Substitutions in a minibinder against a nucleotidyltransferase family protein

The binder covers a surface of this nucleotidyltransferase family protein formed by the end of a helix, neighbouring loops and the edge of a sheet. It mixes nonpolar side chains with polar groups and exposed backbone.

Target sequence: MNATKNIATLIMAAGSSSRMGQPKQLLPWNNTTLIENAITNALQLDTSKTIVVLGANSEQIISKIESYPIEIIHNPNWEKGLGNSIAFGVNHIKNNNPIDGVLVVLADQPLIHSSYLKEVVSVFNANKHQIIATKYPNGKSGVPALFDTFYLEELSIIDGDKGAKAILEKYADSVITIQLDTSILDVDTEEDYNKLKSLRGATRTLKL

Starting binder, 66 residues: MSSFADSEWGRSYLANPKGAARYRAFIRRFIEARGGPAAEELLRELDRAPDRDLAGAWRRAIRVLN

The two are predicted to dock like this:
Amino acid sequence: MNATKNIATLIMAAGSSSRMGQPKQLLPWNNTTLIENAITNALQLDTSKTIVVLGANSEQIISKIESYPIEIIHNPNWEKGLGNSIAFGVNHIKNNNPIDGVLVVLADQPLIHSSYLKEVVSVFNANKHQIIATKYPNGKSGVPALFDTFYLEELSIIDGDKGAKAILEKYADSVITIQLDTSILDVDTEEDYNKLKSLRGATRTLKL
Amino acid sequence: MSSFADSEWGRSYLANPKGAARYRAFIRRFIEARGGPAAEELLRELDRAPDRDLAGAWRRAIRVLN
Repeated sequence: MNATKNIATLIMAAGSSSRMGQPKQLLPWNNTTLIENAITNALQLDTSKTIVVLGANSEQIISKIESYPIEIIHNPNWEKGLGNSIAFGVNHIKNNNPIDGVLVVLADQPLIHSSYLKEVVSVFNANKHQIIATKYPNGKSGVPALFDTFYLEELSIIDGDKGAKAILEKYADSVITIQLDTSILDVDTEEDYNKLKSLRGATRTLKL
Repeated sequence: MSSFADSEWGRSYLANPKGAARYRAFIRRFIEARGGPAAEELLRELDRAPDRDLAGAWRRAIRVLN
């Protein structure tokens, strides 16, 4: 019986949107917002703490989410990219609480449901130097990803736009992947977001 | 047994009356968003629950409502 998995969930929400006239984190999703959807999915997990990393438009976003049982931190260097924001969040975790692992998720992946994240957490075994990563249909691996505490020092110094990909490549032999069934979760462009909005109206939660 | 409410951070958060109120409000919103007869019963249970029982109310809501 595993009595405790001391995992912190790090929700990345620091990026900006240049086109919508509003923060992308506050874009509508199922009568709520992208960021609130991500928070609600994370709070269903068997984890110890949920931390949201903000950057662009932080004051607008804080007012929407401050009532959730989360910790909110602001990365003043958010413009340096996703890797910098992940490192910022990991440094915060390292400096404040001993933990067994960090689950990194993105607020802009609304089709990744709590059931998938629960599977990621369930596969993780603390102190085994594991990385649990998401394998997409295109064959690439990435976030959501759960990193054993062993990796936090190296995560705390990553930078740039690529996020944690270099860590996943460097430690490929330690990566356990879980296949994500949908091909539409890779959102890098405005066209990708518009496609997700279209599928939201057509997609019902599939119970498997 | 590892969840937010059972963790050191979660217990500290819930010991603050403001934290407990936020947690109760979150659980309520979660239940309300799903609706139906099971949700109505869970809301009645939540309304009767003291702050110390919120972890149980949350676990039941997840189990029942997915």

The binder's N-terminal loop runs along target D46 to S48. Its helices 1 and 2 meet the target's E66 to I70 loop, while helices 2 and 4 cover the target helix bearing T40, L43 and Q44.

All structures and binding effects here are computed, not measured, and may be mistaken. Every substitution is in the binder, and each mutant is compared with the parent, the best design so far.

Problem. Describe the change in predicted affinity resulting from S3R, in the N-terminal loop.

Solution. Predicted affinity rises. Serine offers only a backbone hydrogen bond to target D46. Arginine keeps it, adds a salt bridge to D46, lies against target K5, D46 and T47, and hydrogen bonds to the K5 backbone. A long, positive side chain beside an acidic one probably explains the gain, although binder F26 loses touch with target T40. S3R is carried forward.

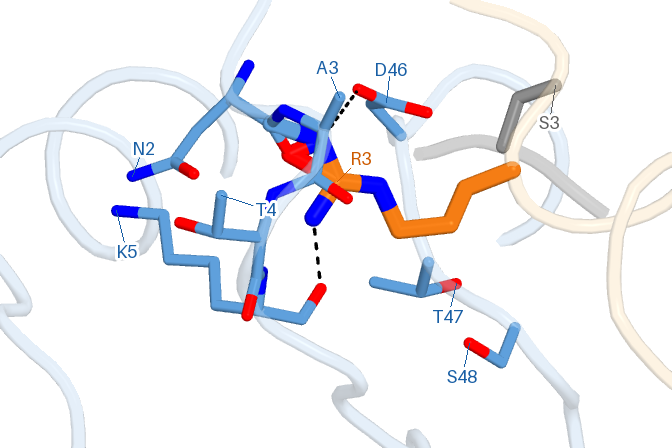
S3R near target K5, D46 and T47, with the old side chain gray, the new one orange and target residues blue. Only one of the repeated predictions is pictured each time, with dashes for its possible hydrogen bonds; the text follows the consensus of the predictions, so the two can differ.

Problem. If loop substitutions S2I and P50S are introduced, what happens to binding?

Solution. Predicted binding decreases sharply, and no reliable pose emerges. In the parent, S2 only grazes target D46 and P50 makes no lasting contact, so the contacts do not explain the drop. Removing proline could loosen its loop, but the two effects cannot be separated. The parent stays.

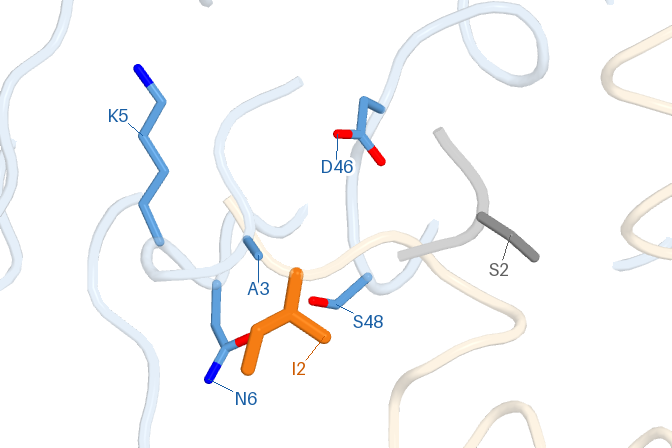
S2I overlaid on the parent's pose, near target K5, N6 and D46.

Problem. Rank S2I plus A33Q, in helix 2, against the parent: which is predicted to bind more strongly?

Solution. The parent, by a wide margin. The mutant cannot be placed with confidence. A33 has no steady partner on the target and S2 hardly has one, so no obvious contact is sacrificed. Both mutants with S2I have fared poorly, but neither tests it alone.

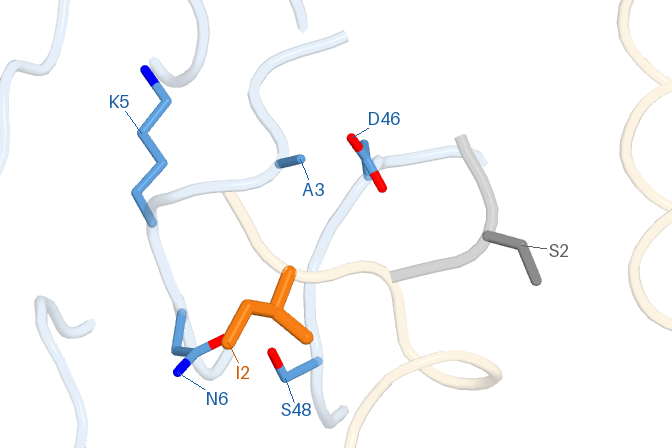
S2I overlaid on the parent's pose, beside target A3, K5, N6 and D46.

Problem. How does predicted affinity change with A33Q and A61V, the latter in helix 4?

Solution. Predicted affinity rises. The longer, polar Q33 just brushes target T32, where alanine made no lasting contact, and position 61 stays off the target before and after. So little contact hardly accounts for the gain. Valine might improve packing within the binder, but neither substitution can take the credit. Both are kept.

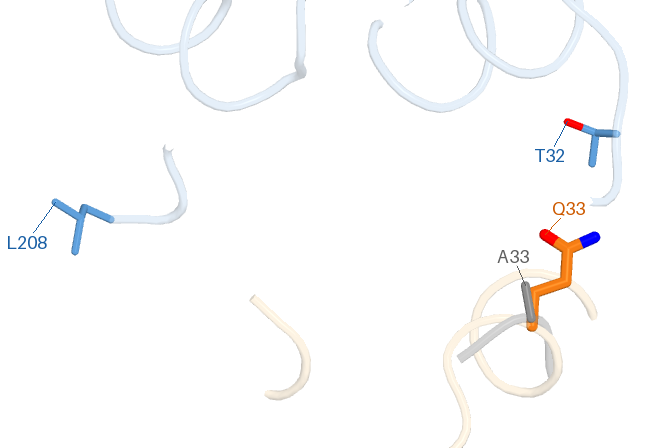
A33Q with target T32 and L208.

Problem. Suppose we introduce W9E in helix 1 and I62V in helix 4. What happens to binding?

Solution. Predicted binding decreases greatly. W9 spreads its ring across target K49, I70 and E71, and I62 rests on target Q44. The mutant adopts another pose, with E9 against target T40 and V62 out of steady contact. Glutamate cannot supply tryptophan's broad nonpolar face and might be repelled by E71, while valine has less reach than isoleucine. Either could contribute, and both are discarded.

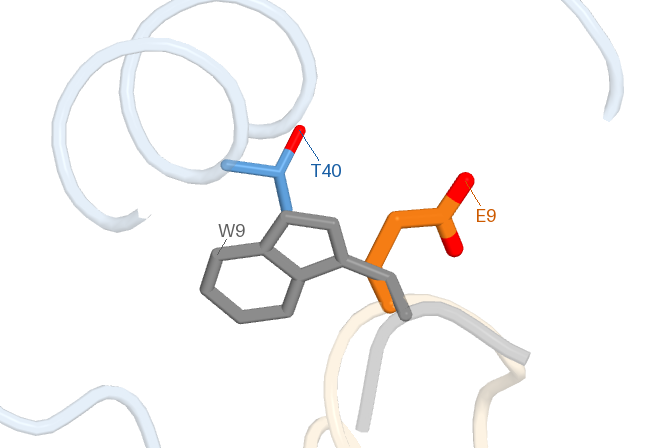
W9E near target T40, with the parent laid onto the new pose.

Problem. Rank F4L, in the N-terminal loop, against the parent: which is predicted to bind more strongly?

Solution. The parent appears much stronger. F4 forms a backbone-to-backbone hydrogen bond with target T47, whereas L4 merely skims target S48. Binder R3 also loses its backbone bond to target D46 and its packing on T47. Leucine has the same backbone groups, so the aromatic ring presumably helps position the loop. Even an apparently conservative substitution can disturb backbone pairing.

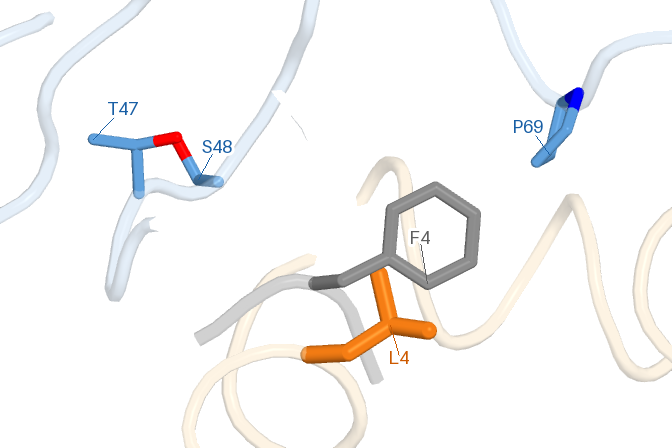
F4L near target T47, S48 and P69.

Problem. Describe the change in predicted affinity from S2I together with G56E, in helix 4.

Solution. Predicted affinity rises. Where serine scarcely reached target D46, I2 lies against target T4 and N6 and pairs its backbone with K5. Binder M1 now touches target K5 and T47, and F4 gains a backbone bond to target D46. R3 gives up its own backbone bond to D46 and its contact with T47, but keeps the salt bridge.

Isoleucine favors extended backbones, which may suit this pairing. E56, like the glycine before it, has no steady target contact, but could stabilize its helix. Given the earlier S2I mutants, any benefit from isoleucine seems to depend on the rest of the sequence. Both substitutions enter the parent.

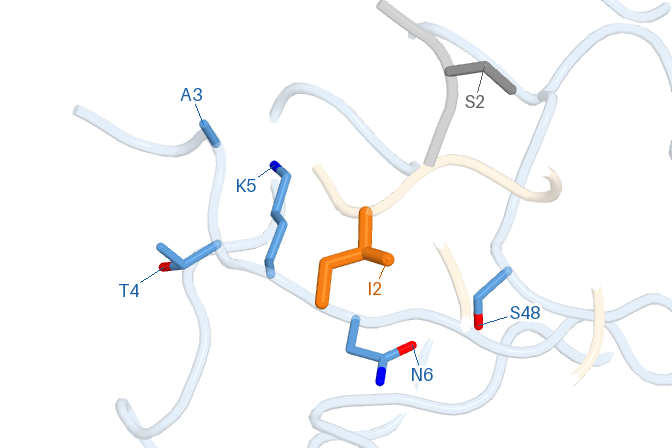
S2I beside target T4, K5 and N6, with the previous parent laid onto the new pose.

Problem. What happens to binding if R22Y and Y23T are made in helix 2?

Solution. Predicted binding decreases. In the parent, R22 hydrogen bonds to the backbone of target E66 and leans on S67, while Y23 covers target P69. The mutant binds in a different pose in the model. T23 still meets P69, but Y22 lies against target L43, S48, K49 and P69, with hydrogen bonds to T50 and the P69 backbone. These new contacts apparently do not make up for the original arrangement. The parent stands.

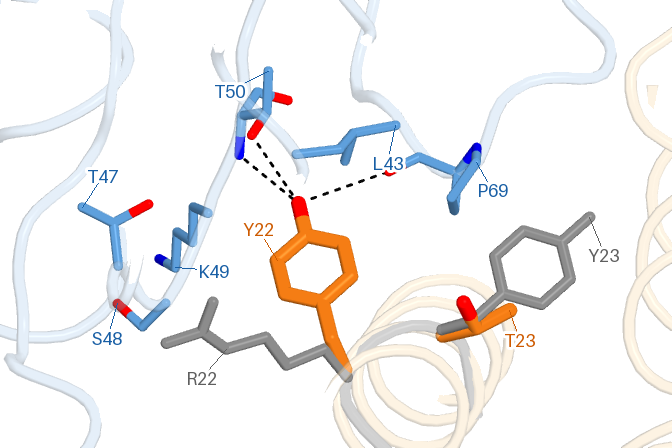
R22Y and Y23T near target L43, K49, T50 and P69, with the parent laid onto the new pose.

Problem. Rank M1E, at the N terminus, plus F26R, in helix 2, against the parent. Which is predicted to bind more strongly?

Solution. The parent, by far, and the mutant has no dependable pose. M1 lies on target K5 and T47, and F26 sits against target L43, Y68 and P69. Putting arginine's charge on that largely nonpolar patch is plausibly costly, though the loss of methionine's packing may matter too.

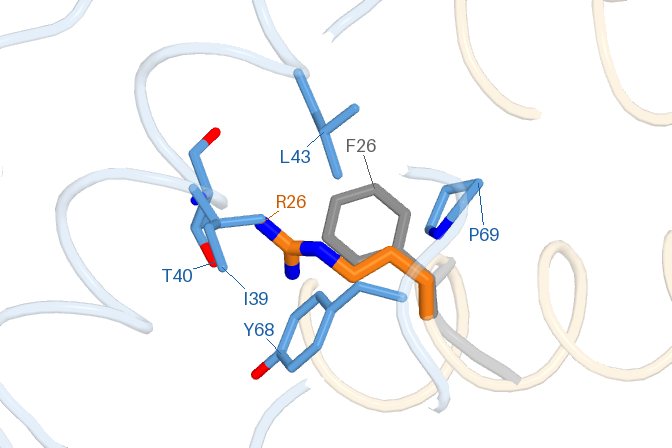
F26R overlaid on the parent's pose, near target L43, Y68 and P69.

Problem. How do R3Y, in the N-terminal loop, and W58N, in helix 4, change predicted affinity?

Solution. Predicted affinity falls steeply, leaving the pose uncertain. Neutral tyrosine cannot reproduce R3's salt bridge with target D46. W58 hydrogen bonds to the backbone of target L43 and rests on Q44, and the much smaller asparagine is unlikely to do both. Either loss could be responsible, and neither substitution is kept.

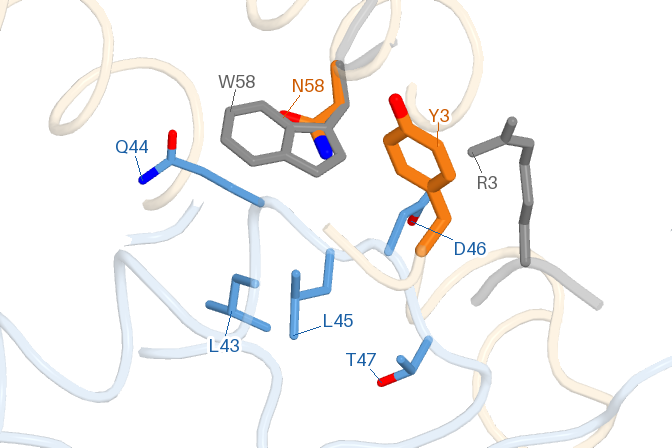
R3Y and W58N overlaid on the parent's pose, near target L43, Q44 and D46.

Problem. Suppose F4D and F26W are introduced. What happens to binding?

Solution. Predicted binding decreases sharply, with no trustworthy pose. F4 pairs with the backbone of target D46 and T47. Aspartate removes the ring, as leucine did, and brings a negative charge near D46. Tryptophan keeps position 26 aromatic but may be too bulky against target L43, Y68 and P69. The pair does not show whether W26 alone is tolerated, and the parent stays.

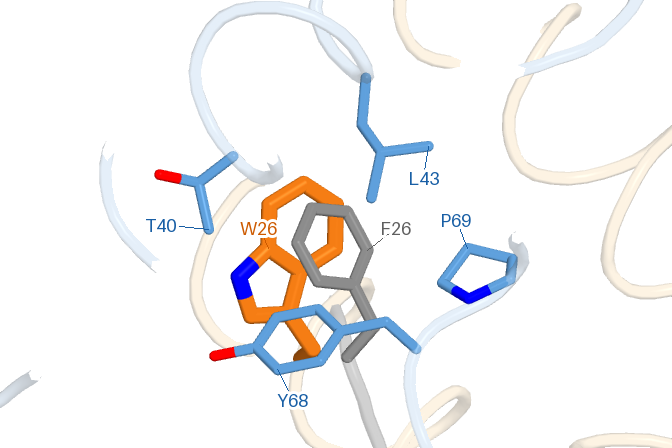
F26W with target T40, L43, Y68 and P69.

Problem. Rank R29Q, in helix 2, against the parent: which is predicted to bind more strongly?

Solution. The parent looks far stronger, and the mutant's placement is uncertain. R29 makes only glancing contact with target S67 and Y68, which does not explain so large an effect. Its positive charge may complement nearby target E36, although no salt bridge is modelled.

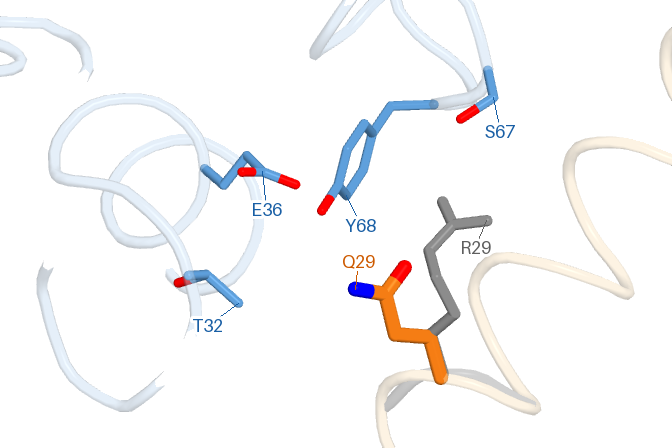
R29Q overlaid on the parent's pose, near target E36, S67 and Y68.

Problem. Describe the change in predicted affinity resulting from R22Q, in helix 2.

Solution. Predicted affinity falls a long way, and no convincing pose is found. Glutamine can donate hydrogen bonds, but it is shorter than arginine and uncharged, so it may fail to hold the backbone of target E66 or cover S67. This single substitution supports a need for arginine's reach or charge, consistent with the earlier mutant containing R22Y. R22 stays.

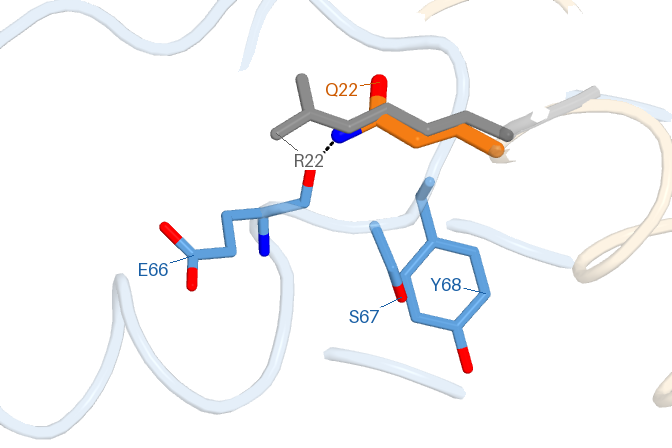
R22Q beside target E66, S67 and Y68.

Problem. If W58I and I62E are both made in helix 4, what happens to binding?

Solution. Predicted binding decreases greatly, and the pose is unresolved. W58 and I62 both cover target Q44. Isoleucine lacks the ring NH that can bond to the backbone of target L43, and glutamate replaces nonpolar packing with a charge. Their separate costs are unknown, and the parent is retained.

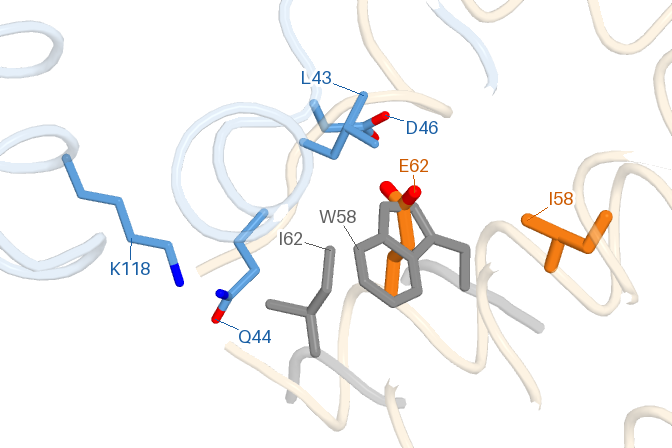
W58I and I62E overlaid on the parent's pose, near target L43, Q44 and K118.

Problem. Rank I2P plus W9E against the parent: which is predicted to bind more strongly?

Solution. The parent appears much stronger, and the mutant settles into no reliable pose. Proline lacks a backbone NH and restricts the chain, which could disrupt I2's pairing with target K5 and its fit against T4 and N6. W9E again removes the ring covering target K49, I70 and E71, but is never tested alone. Neither is adopted.

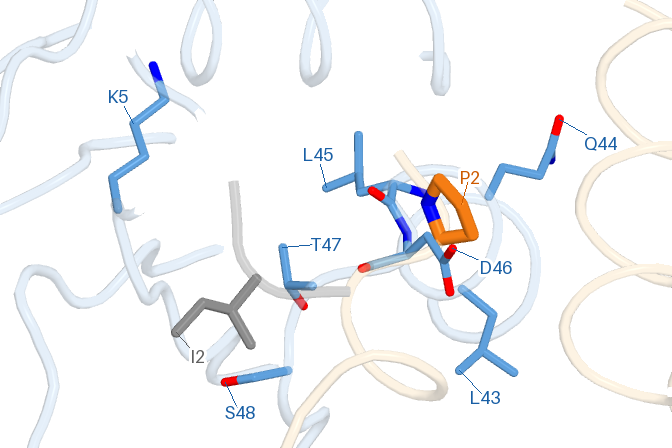
I2P overlaid on the parent's pose, near target K5, D46 and T47.

The best design overall carries S2I, S3R, A33Q, G56E and A61V. It is predicted to bind far better than the start, with a confidently modelled interface.

Final binder: MIRFADSEWGRSYLANPKGAARYRAFIRRFIEQRGGPAAEELLRELDRAPDRDLAEAWRRVIRVLN

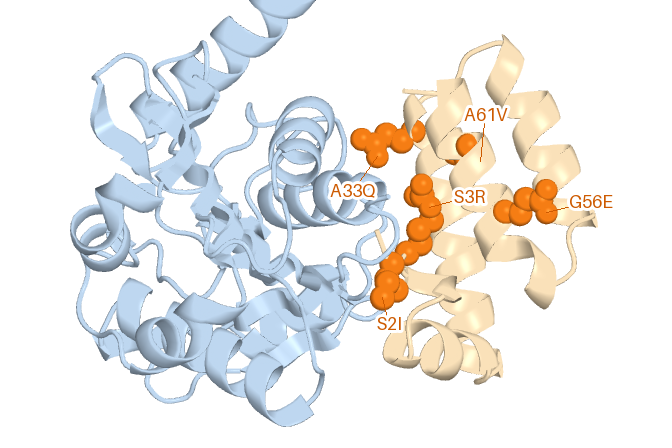
The final complex, with the target pale blue, the binder pale orange and side chains that differ from the start as orange spheres.

For this target, the predictions favor an N-terminal loop that pairs with the backbone of target K5, D46 and T47. Arginine at binder position 3 complements target D46, phenylalanine at 4 seems to position the loop, and isoleucine at 2 fits in the final sequence context. In helix 2, they favor arginine at 22, reaching the target E66 backbone, and at 29, for less clear reasons.

The modelled packing comes largely from aromatic binder residues: W9 on target K49, I70 and E71, Y13 and Y23 on target P69, and F26 on target L43, Y68 and P69. Binder F30, W58 and I62 surround target Q44, which also hydrogen bonds to binder R34 and N66.

The clearest changes to avoid are leucine at 4 and glutamine at 22 or 29, each sharply unfavorable on its own in the predictions. Paired substitutions also argue, less decisively, against charges at 9, 26 or 62, smaller side chains at 58 and proline at 2.